# Acyl carrier protein (*Streptomyces*): nanobody interface notes

Target, acyl carrier protein: MYEKVKSLLTDVFKVPEDQITPESTLEMLGLDSLAAVEFALALEKDFGVEVSDDEVVELERLDKIVDLVESRVRAA

Starting nanobody, numbered sequentially along the chain: QVQLVESGGGLVQAGGSLRLSCAASGFTISGILNAWYRQAPGKEREWVAAIYGPRSRTKYADSVKGRFTISRDNAKNTVYLQMNSLKPEDTAVYYCYVFDGKPYWGQGTQVTVSA

Every structure and every effect reported here was computed, resting on how a structure prediction model rated the interface; nothing was measured.

## CDR1 and CDR3 around the target's Leu34 and Glu38

The first variant combined p.Arg55His in CDR2 with p.Pro103Arg in CDR3. The predicted effect was neutral, and the template stayed as it was. Neither original residue had a steady contact with the target, and His55 found none either. Arg103 gained a modelled salt bridge with the target's Glu38. Opposite charges suit each other there, but this one pairing apparently added little to the interface as a whole.

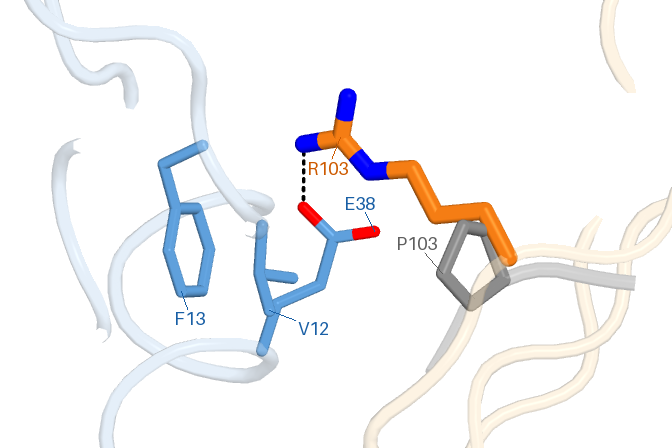
Close-up of p.Pro103Arg near the target's Val12, Phe13 and Glu38, with the old side chain in gray, the new one in orange and the target's residues in blue. In every panel, a dashed line is a polar contact in that particular model; the text follows the consensus of the predictions, so the two can differ.

The next variant paired p.Leu33Phe in CDR1 with p.Asp100Glu in CDR3. The modelled interface deteriorated sharply, and the template was kept. Leu33 had rested against the target's Leu34 and Glu38, while Asp100 only grazed its Lys45. With both substitutions, the model no longer settled on a binding arrangement, so the new contacts are unknown. The bulkier ring of Phe33 may have fitted poorly, but the two changes cannot be separated here.

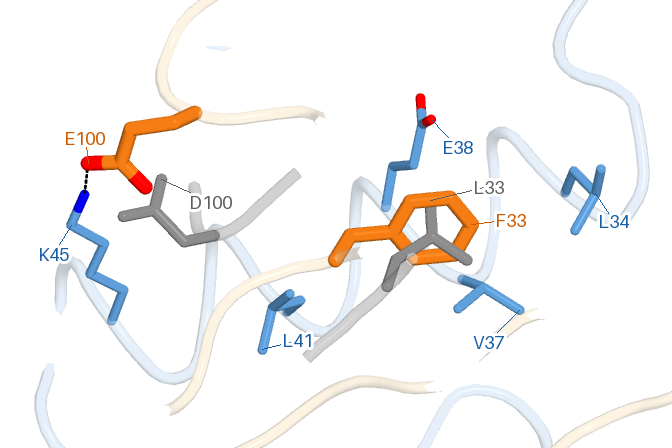
Close-up of p.Leu33Phe and p.Asp100Glu, with the target's Leu34, Val37, Glu38, Leu41 and Lys45.

Position 33 changed again in a variant carrying p.Leu33Lys together with p.Tyr52Phe in CDR2. It strongly underperformed the template in silico and was not carried forward. In the template, Leu33 covered the target's Leu34 and Glu38, and Tyr52 touched Val37 and Asp53 while hydrogen-bonding to Asp53. No reliable placement emerged for the variant. A plausible reading is that a charged lysine was a poor replacement for a greasy side chain beside Leu34, and that Phe52, lacking a hydroxyl, could not keep the hydrogen bond. The share of each is unknown.

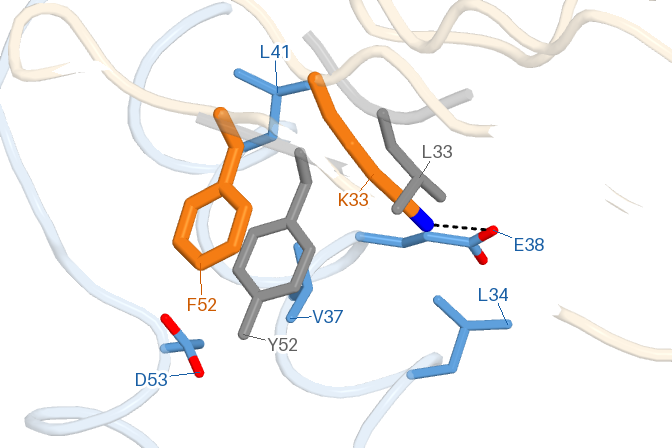
Close-up of p.Leu33Lys and p.Tyr52Phe, with the target's Leu34, Val37, Glu38, Leu41 and Asp53.

A single substitution in CDR3, p.Tyr97Gly, came next. It was expected to hurt binding badly, so the template did not change. Tyr97 had both packed against the target's Glu38 and hydrogen-bonded to it. Glycine has no side chain with which to do either, which probably explains much of the loss; the model could not place this variant with confidence.

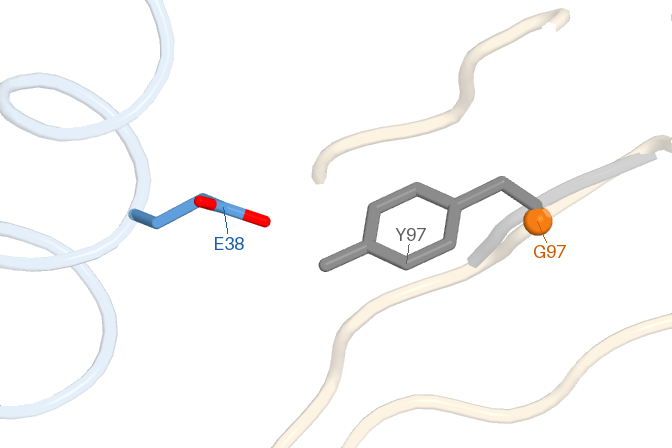
Close-up of p.Tyr97Gly beside the target's Glu38, with the variant laid onto the earlier design's pose.

The substitution p.Pro103Arg was then made alone, without the histidine at position 55. The modelled interaction was about as strong as before, and the template again stood. Arg103 formed the same predicted salt bridge with the target's Glu38, where Pro103 had no steady contact. The match in charge was real in the model, yet by itself it appeared to be worth little.

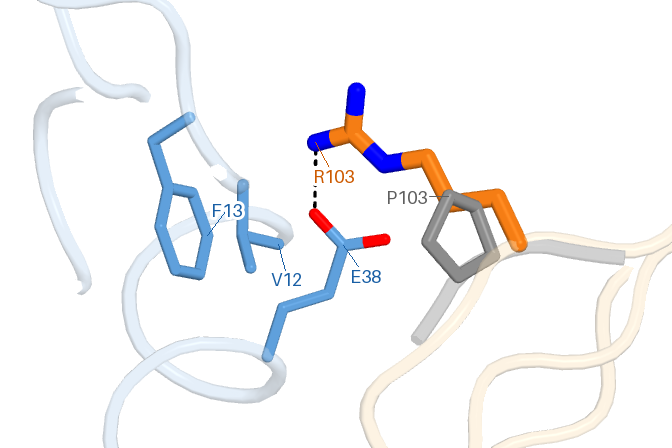
Close-up of p.Pro103Arg made alone, with the target's Val12, Phe13 and Glu38.

Also in CDR3, p.Phe99Tyr changed one aromatic residue to another. The predicted effect was negative, and the template was retained. Phe99 lay against the target's Val12, Glu38, Leu41 and Ala42, a largely greasy setting. Tyrosine keeps the ring but adds a polar hydroxyl, which may have been unwelcome there. The pose was too uncertain to show where Tyr99 went.

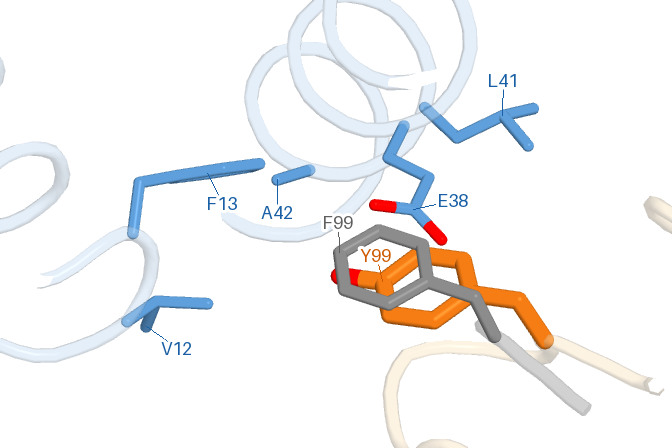
Close-up of p.Phe99Tyr, with the target's Val12, Phe13, Glu38, Leu41 and Ala42.

A triple variant brought together p.Gly31His in CDR1, p.Arg57Tyr in CDR2 and p.Phe99Glu in CDR3. Its modelled interface was far weaker, and none of the three was kept. Gly31 had only brushed the target's Leu41, but Arg57 had formed salt bridges with Asp53 and Asp54, and Phe99 had its broad greasy contact. The variant had no dependable pose. Removing a positive charge near two acids and placing a negative one near Glu38 both look unfavorable, though the blame cannot be divided.

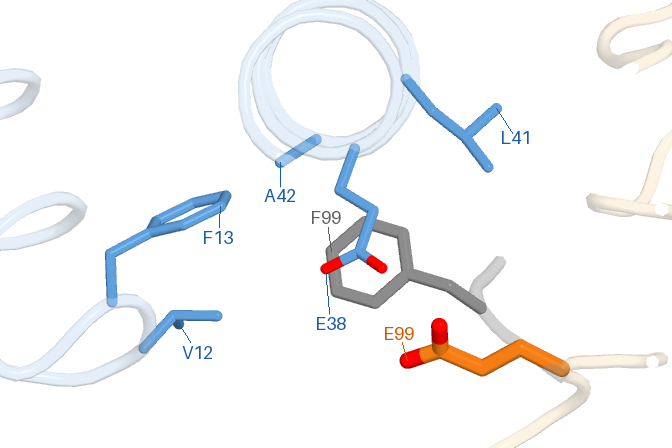
Close-up of p.Phe99Glu, with the target's Val12, Phe13, Glu38, Leu41 and Ala42.

## The end of CDR3 and its neighbour in CDR1

Another triple variant held p.Pro54Lys in CDR2 and p.Gly101Tyr and p.Pro103Arg in CDR3. It outperformed the template in silico and became the new one. Lys54, like Pro54, had no steady contact. Gly101 had barely reached the target, whereas Tyr101 packed against Leu8, Val12, Ala42, Lys45 and Asp46, and hydrogen-bonded to Asp46 and to the backbone of Ala42. Arg103 paired with Glu38 and hydrogen-bonded to the backbone of Val12. Elsewhere, Leu33 exchanged its contact with Glu38 for one with Leu41, and Phe99 lost Leu41. The large new tyrosine surface is a likely contributor, but the gain belongs to the trio.

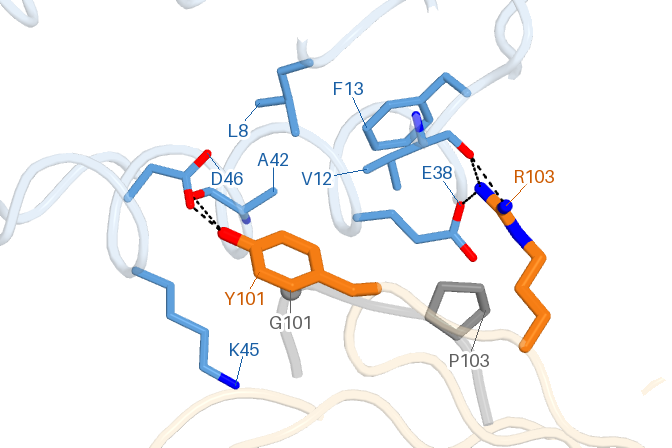
Close-up of p.Gly101Tyr and p.Pro103Arg, with the target's Leu8, Val12, Phe13, Glu38, Ala42, Lys45 and Asp46.

On this new template, p.Ile32Thr in CDR1 was combined with p.Lys102Thr in CDR3. The pair was predicted to help, and both substitutions were carried forward. Neither original residue had a steady contact; Thr32 just grazed the target's Leu41, and Thr102 touched nothing. Around them, Leu33 regained Glu38 but lost Leu41, Trp47 gained a hydrogen bond to Ser33, and Tyr52 gained one to the backbone of Asp53, while Arg57 lost its salt bridges with Asp53 and Asp54. These mixed shifts do not clearly explain the improvement.

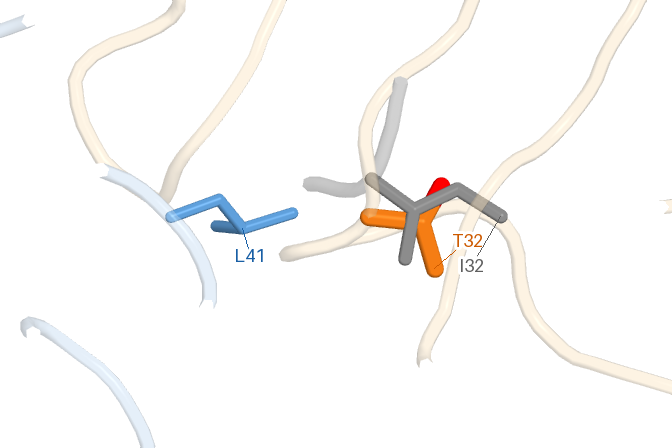
Close-up of p.Ile32Thr near the target's Leu41.

The substitution p.Arg103Asp reversed the charge at that CDR3 position. The modelled interaction got weaker, so Arg103 stayed in the template. Its salt bridge with the target's Glu38 and its hydrogen bond to the backbone of Val12 were gone, and Asp103 instead sat near Glu38. Two negative charges repel each other, which is the simplest explanation. Tyr101 did gain contact with Val12, while Trp47 lost its hydrogen bond to Ser33.

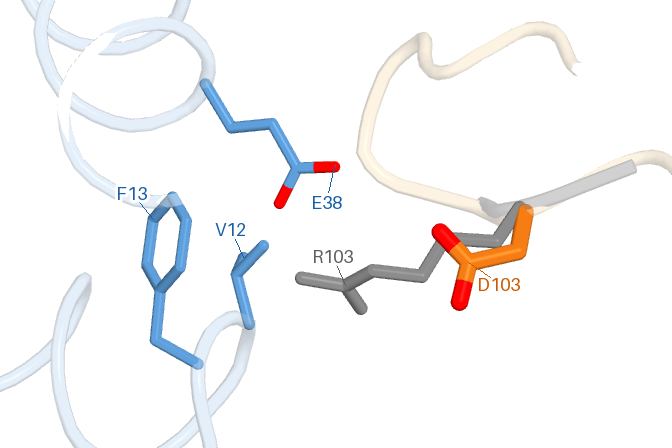
Close-up of p.Arg103Asp, with the target's Val12, Phe13 and Glu38.

## CDR2 and the central contacts of CDR1 and CDR3

In CDR2, p.Thr58Ile was made alone. The modelled interface improved, and Ile58 entered the template. Neither threonine nor isoleucine touched the target steadily, so any benefit was probably indirect. Nearby, Lys59 gave up its contact with the target's Val37 and formed a salt bridge with Asp54; in CDR3, Tyr97 gained packing on Leu34. The contacts do not show how position 58 brought this about.

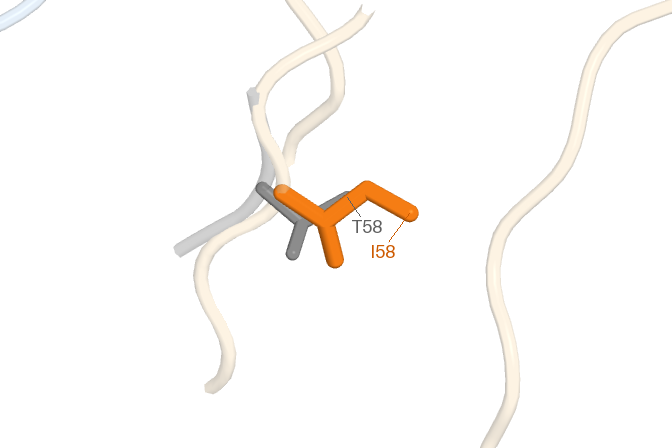
Close-up of p.Thr58Ile, with no target residue close enough to be drawn.

Back in CDR1, p.Leu33Val shortened the side chain. The predicted effect was negligible, and Leu33 remained in the template. Leucine had packed on the target's Leu34, Val37 and Glu38; valine covered Val37, Glu38 and Leu41. Tyr97 gained contact with Glu38, while Tyr52 lost Leu41. Valine is also greasy, which may be why the exchange was tolerated.

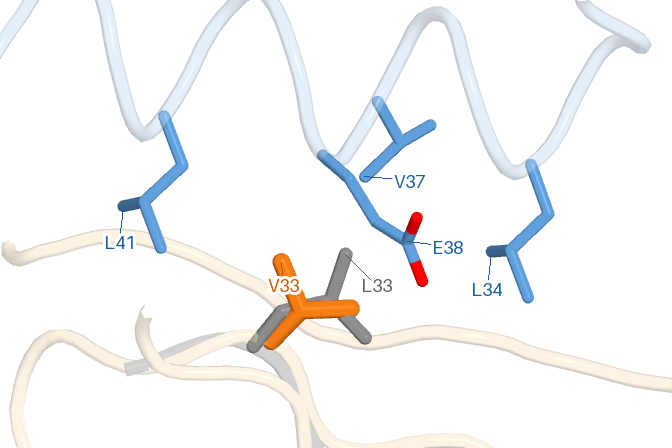
Close-up of p.Leu33Val, with the target's Leu34, Val37, Glu38 and Leu41.

Two tyrosines changed together in p.Tyr52Glu, in CDR2, and p.Tyr97Phe, in CDR3. The pair was expected to hurt severely and was dropped. Tyr52 had packed on the target's Val37, Leu41 and Asp53 and hydrogen-bonded to Asp53, including its backbone. Glu52 kept only Val37 and brought a negative charge close to Asp53. Phe97 lost the hydrogen bond to Glu38 and the packing on Leu34. Charge repulsion and the missing hydroxyl could both have contributed, in unknown proportion, and a regained Arg57 salt bridge with Asp53 did not compensate.

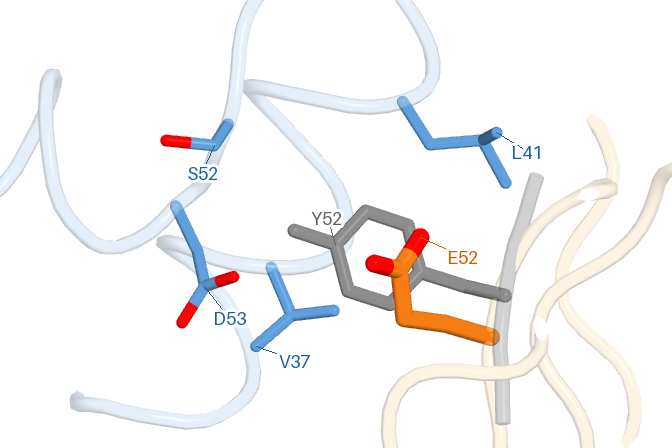
Close-up of p.Tyr52Glu, with the target's Val37, Leu41, Ser52 and Asp53.

The CDR2 substitution p.Arg57Gln replaced a charged side chain with a neutral one. The variant underperformed in silico, and arginine was kept. In this template, Arg57 had a salt bridge with the target's Glu44 and packed on Ser52; Gln57 merely skimmed Asp53. Glutamine cannot form a salt bridge, a probable part of the loss. Leu33 also lost Glu38, and Tyr52 lost Leu41 and its hydrogen bond to the backbone of Asp53.

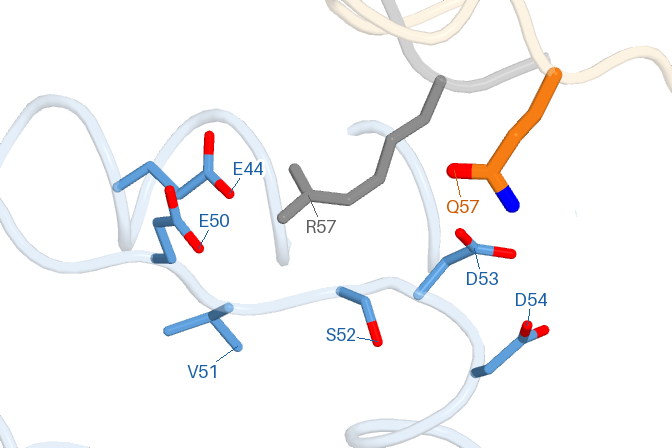
Close-up of p.Arg57Gln, with the target's Glu44, Glu50, Val51, Ser52, Asp53 and Asp54.

Positions 33 and 100 were then revisited with p.Leu33Met and p.Asp100Glu. The modelled interface deteriorated greatly, leaving the template in place. Met33 still packed on the target's Leu34 and Val37, exchanging Glu38 for Leu41, and Glu100 kept the salt bridge with Lys45 that Asp100 had made. Tyr52 lost Leu41 and the backbone of Asp53, and Arg55 lost Glu50. These losses seem modest beside so large a drop, which the contacts leave largely unexplained.

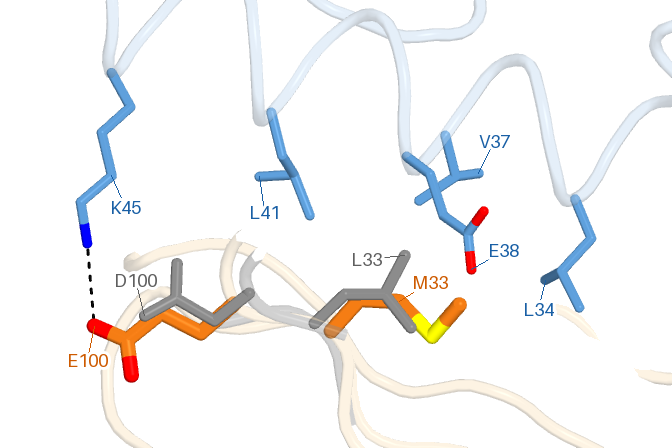
Close-up of p.Leu33Met and p.Asp100Glu, with the target's Leu34, Val37, Glu38, Leu41 and Lys45.

At the start of CDR2, p.Ala50Val enlarged a small side chain. The predicted effect was positive, and Val50 joined the template. Ala50 had barely met the target's Leu34, whereas Val50 packed against it. More greasy surface against a greasy neighbour is a reasonable explanation.

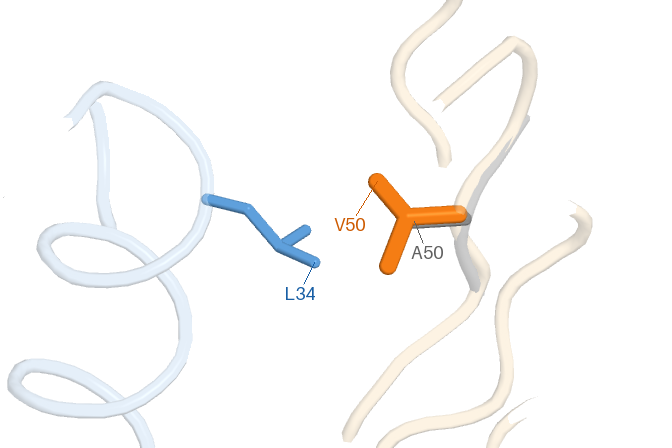
Close-up of p.Ala50Val beside the target's Leu34.

Two arginines were replaced together by p.Arg57Val in CDR2 and p.Arg103Tyr in CDR3. The modelled interaction became much weaker, and both arginines stayed. Arg57 had by now paired with the target's Glu50 and packed on Ser52; Val57 only grazed Asp53. Tyr103 had no steady contact in place of Arg103's links to Glu38 and Val12. Losing two positive charges beside an acidic surface probably mattered, although Arg55 gained a salt bridge with Glu44 and Phe99 gained contact with Phe13.

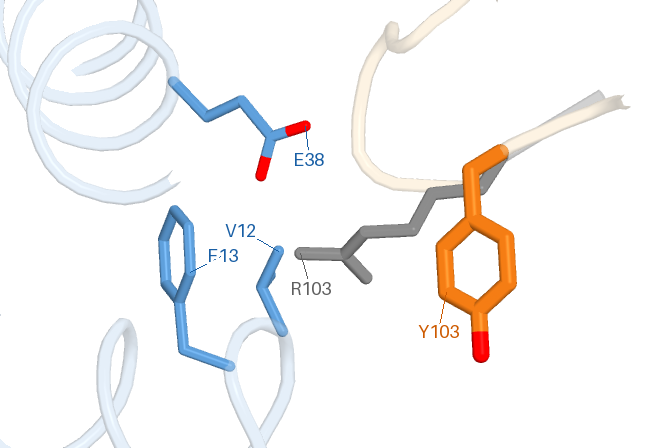
Close-up of p.Arg103Tyr, with the target's Val12, Phe13 and Glu38.

In CDR3, p.Tyr97Arg put a positive charge opposite the target's Glu38. The variant was predicted to bind less well, and Tyr97 was retained. Arg97 did form a salt bridge with Glu38, but the tyrosine's hydrogen bond to that residue and its packing on Leu34 were lost. The new charge pair apparently did not make up for the missing aromatic contact.

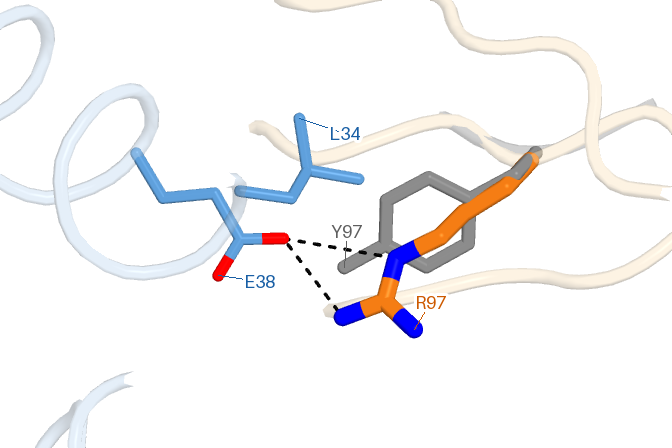
Close-up of p.Tyr97Arg, with the target's Leu34 and Glu38.

The CDR2 substitution p.Gly53Val added a side chain where there had been none. It was expected to hurt markedly, and Gly53 was kept. Glycine had only brushed the target's Leu41 and Glu44, and valine made no steady contact. The damage appeared around it: Tyr52 lost its hydrogen bonds to Asp53 and its backbone, and Trp47 lost its bond to Ser33, while Arg57 gained a salt bridge with Asp53. The added bulk may have disturbed this part of the loop.

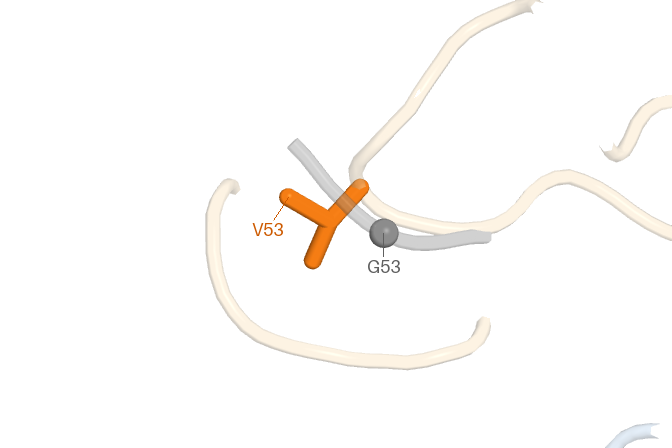
Close-up of p.Gly53Val, with the old binder laid onto the new pose and no target residue close enough to be drawn.

## The best design

The best design was the template containing p.Ile32Thr, p.Ala50Val, p.Pro54Lys, p.Thr58Ile, p.Gly101Tyr, p.Lys102Thr and p.Pro103Arg. Its modelled interface was far stronger than that of the starting nanobody; whether it binds in reality is unknown.

Best design: QVQLVESGGGLVQAGGSLRLSCAASGFTISGTLNAWYRQAPGKEREWVAVIYGKRSRIKYADSVKGRFTISRDNAKNTVYLQMNSLKPEDTAVYYCYVFDYTRYWGQGTQVTVSA

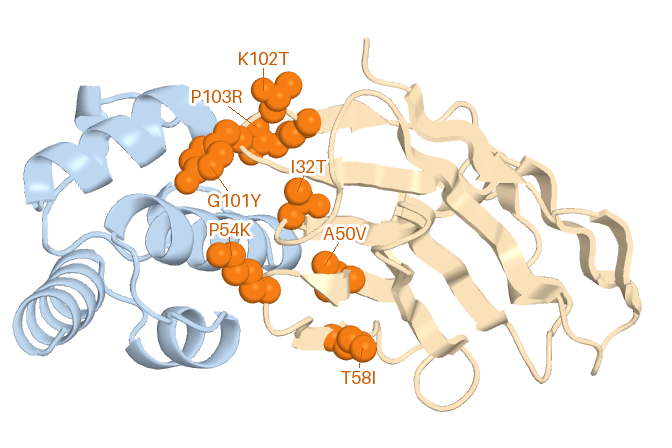
The whole complex, with the target in pale blue, the binder in pale orange and the side chains that differ from the start as orange spheres.

## What this target wants from a binder

The predictions favor a greasy centre facing the target's Leu34, Val37 and Leu41. Binder position 33 suited leucine or valine; lysine, phenylalanine and methionine fared badly, but always alongside another substitution. Valine at position 50 was favored over alanine. Position 99 favored phenylalanine over tyrosine, and glutamate there appeared only in a failing triple.

Tyrosine was favored at position 97, where it met both Leu34 and Glu38; neither glycine nor arginine replaced it well. Tyr52 also looked valuable beside Val37 and Asp53, though its replacements were never tested alone. Tyr101 offered broad contact near Val12 and Ala42, but arrived with two other changes.

Around the target's acids, the predictions favored arginine at position 57 and disfavored aspartate at 103. Arg103 added little alone to the starting design, so a salt bridge is no guarantee of a gain. Asp100 is the exception among the binder's charges, facing the target's Lys45; glutamate there was tried only with changes at position 33. Finally, the predictions favored keeping Gly53 free of a bulky side chain, and the gain from Ile58 suggests that residues without direct contact can matter too.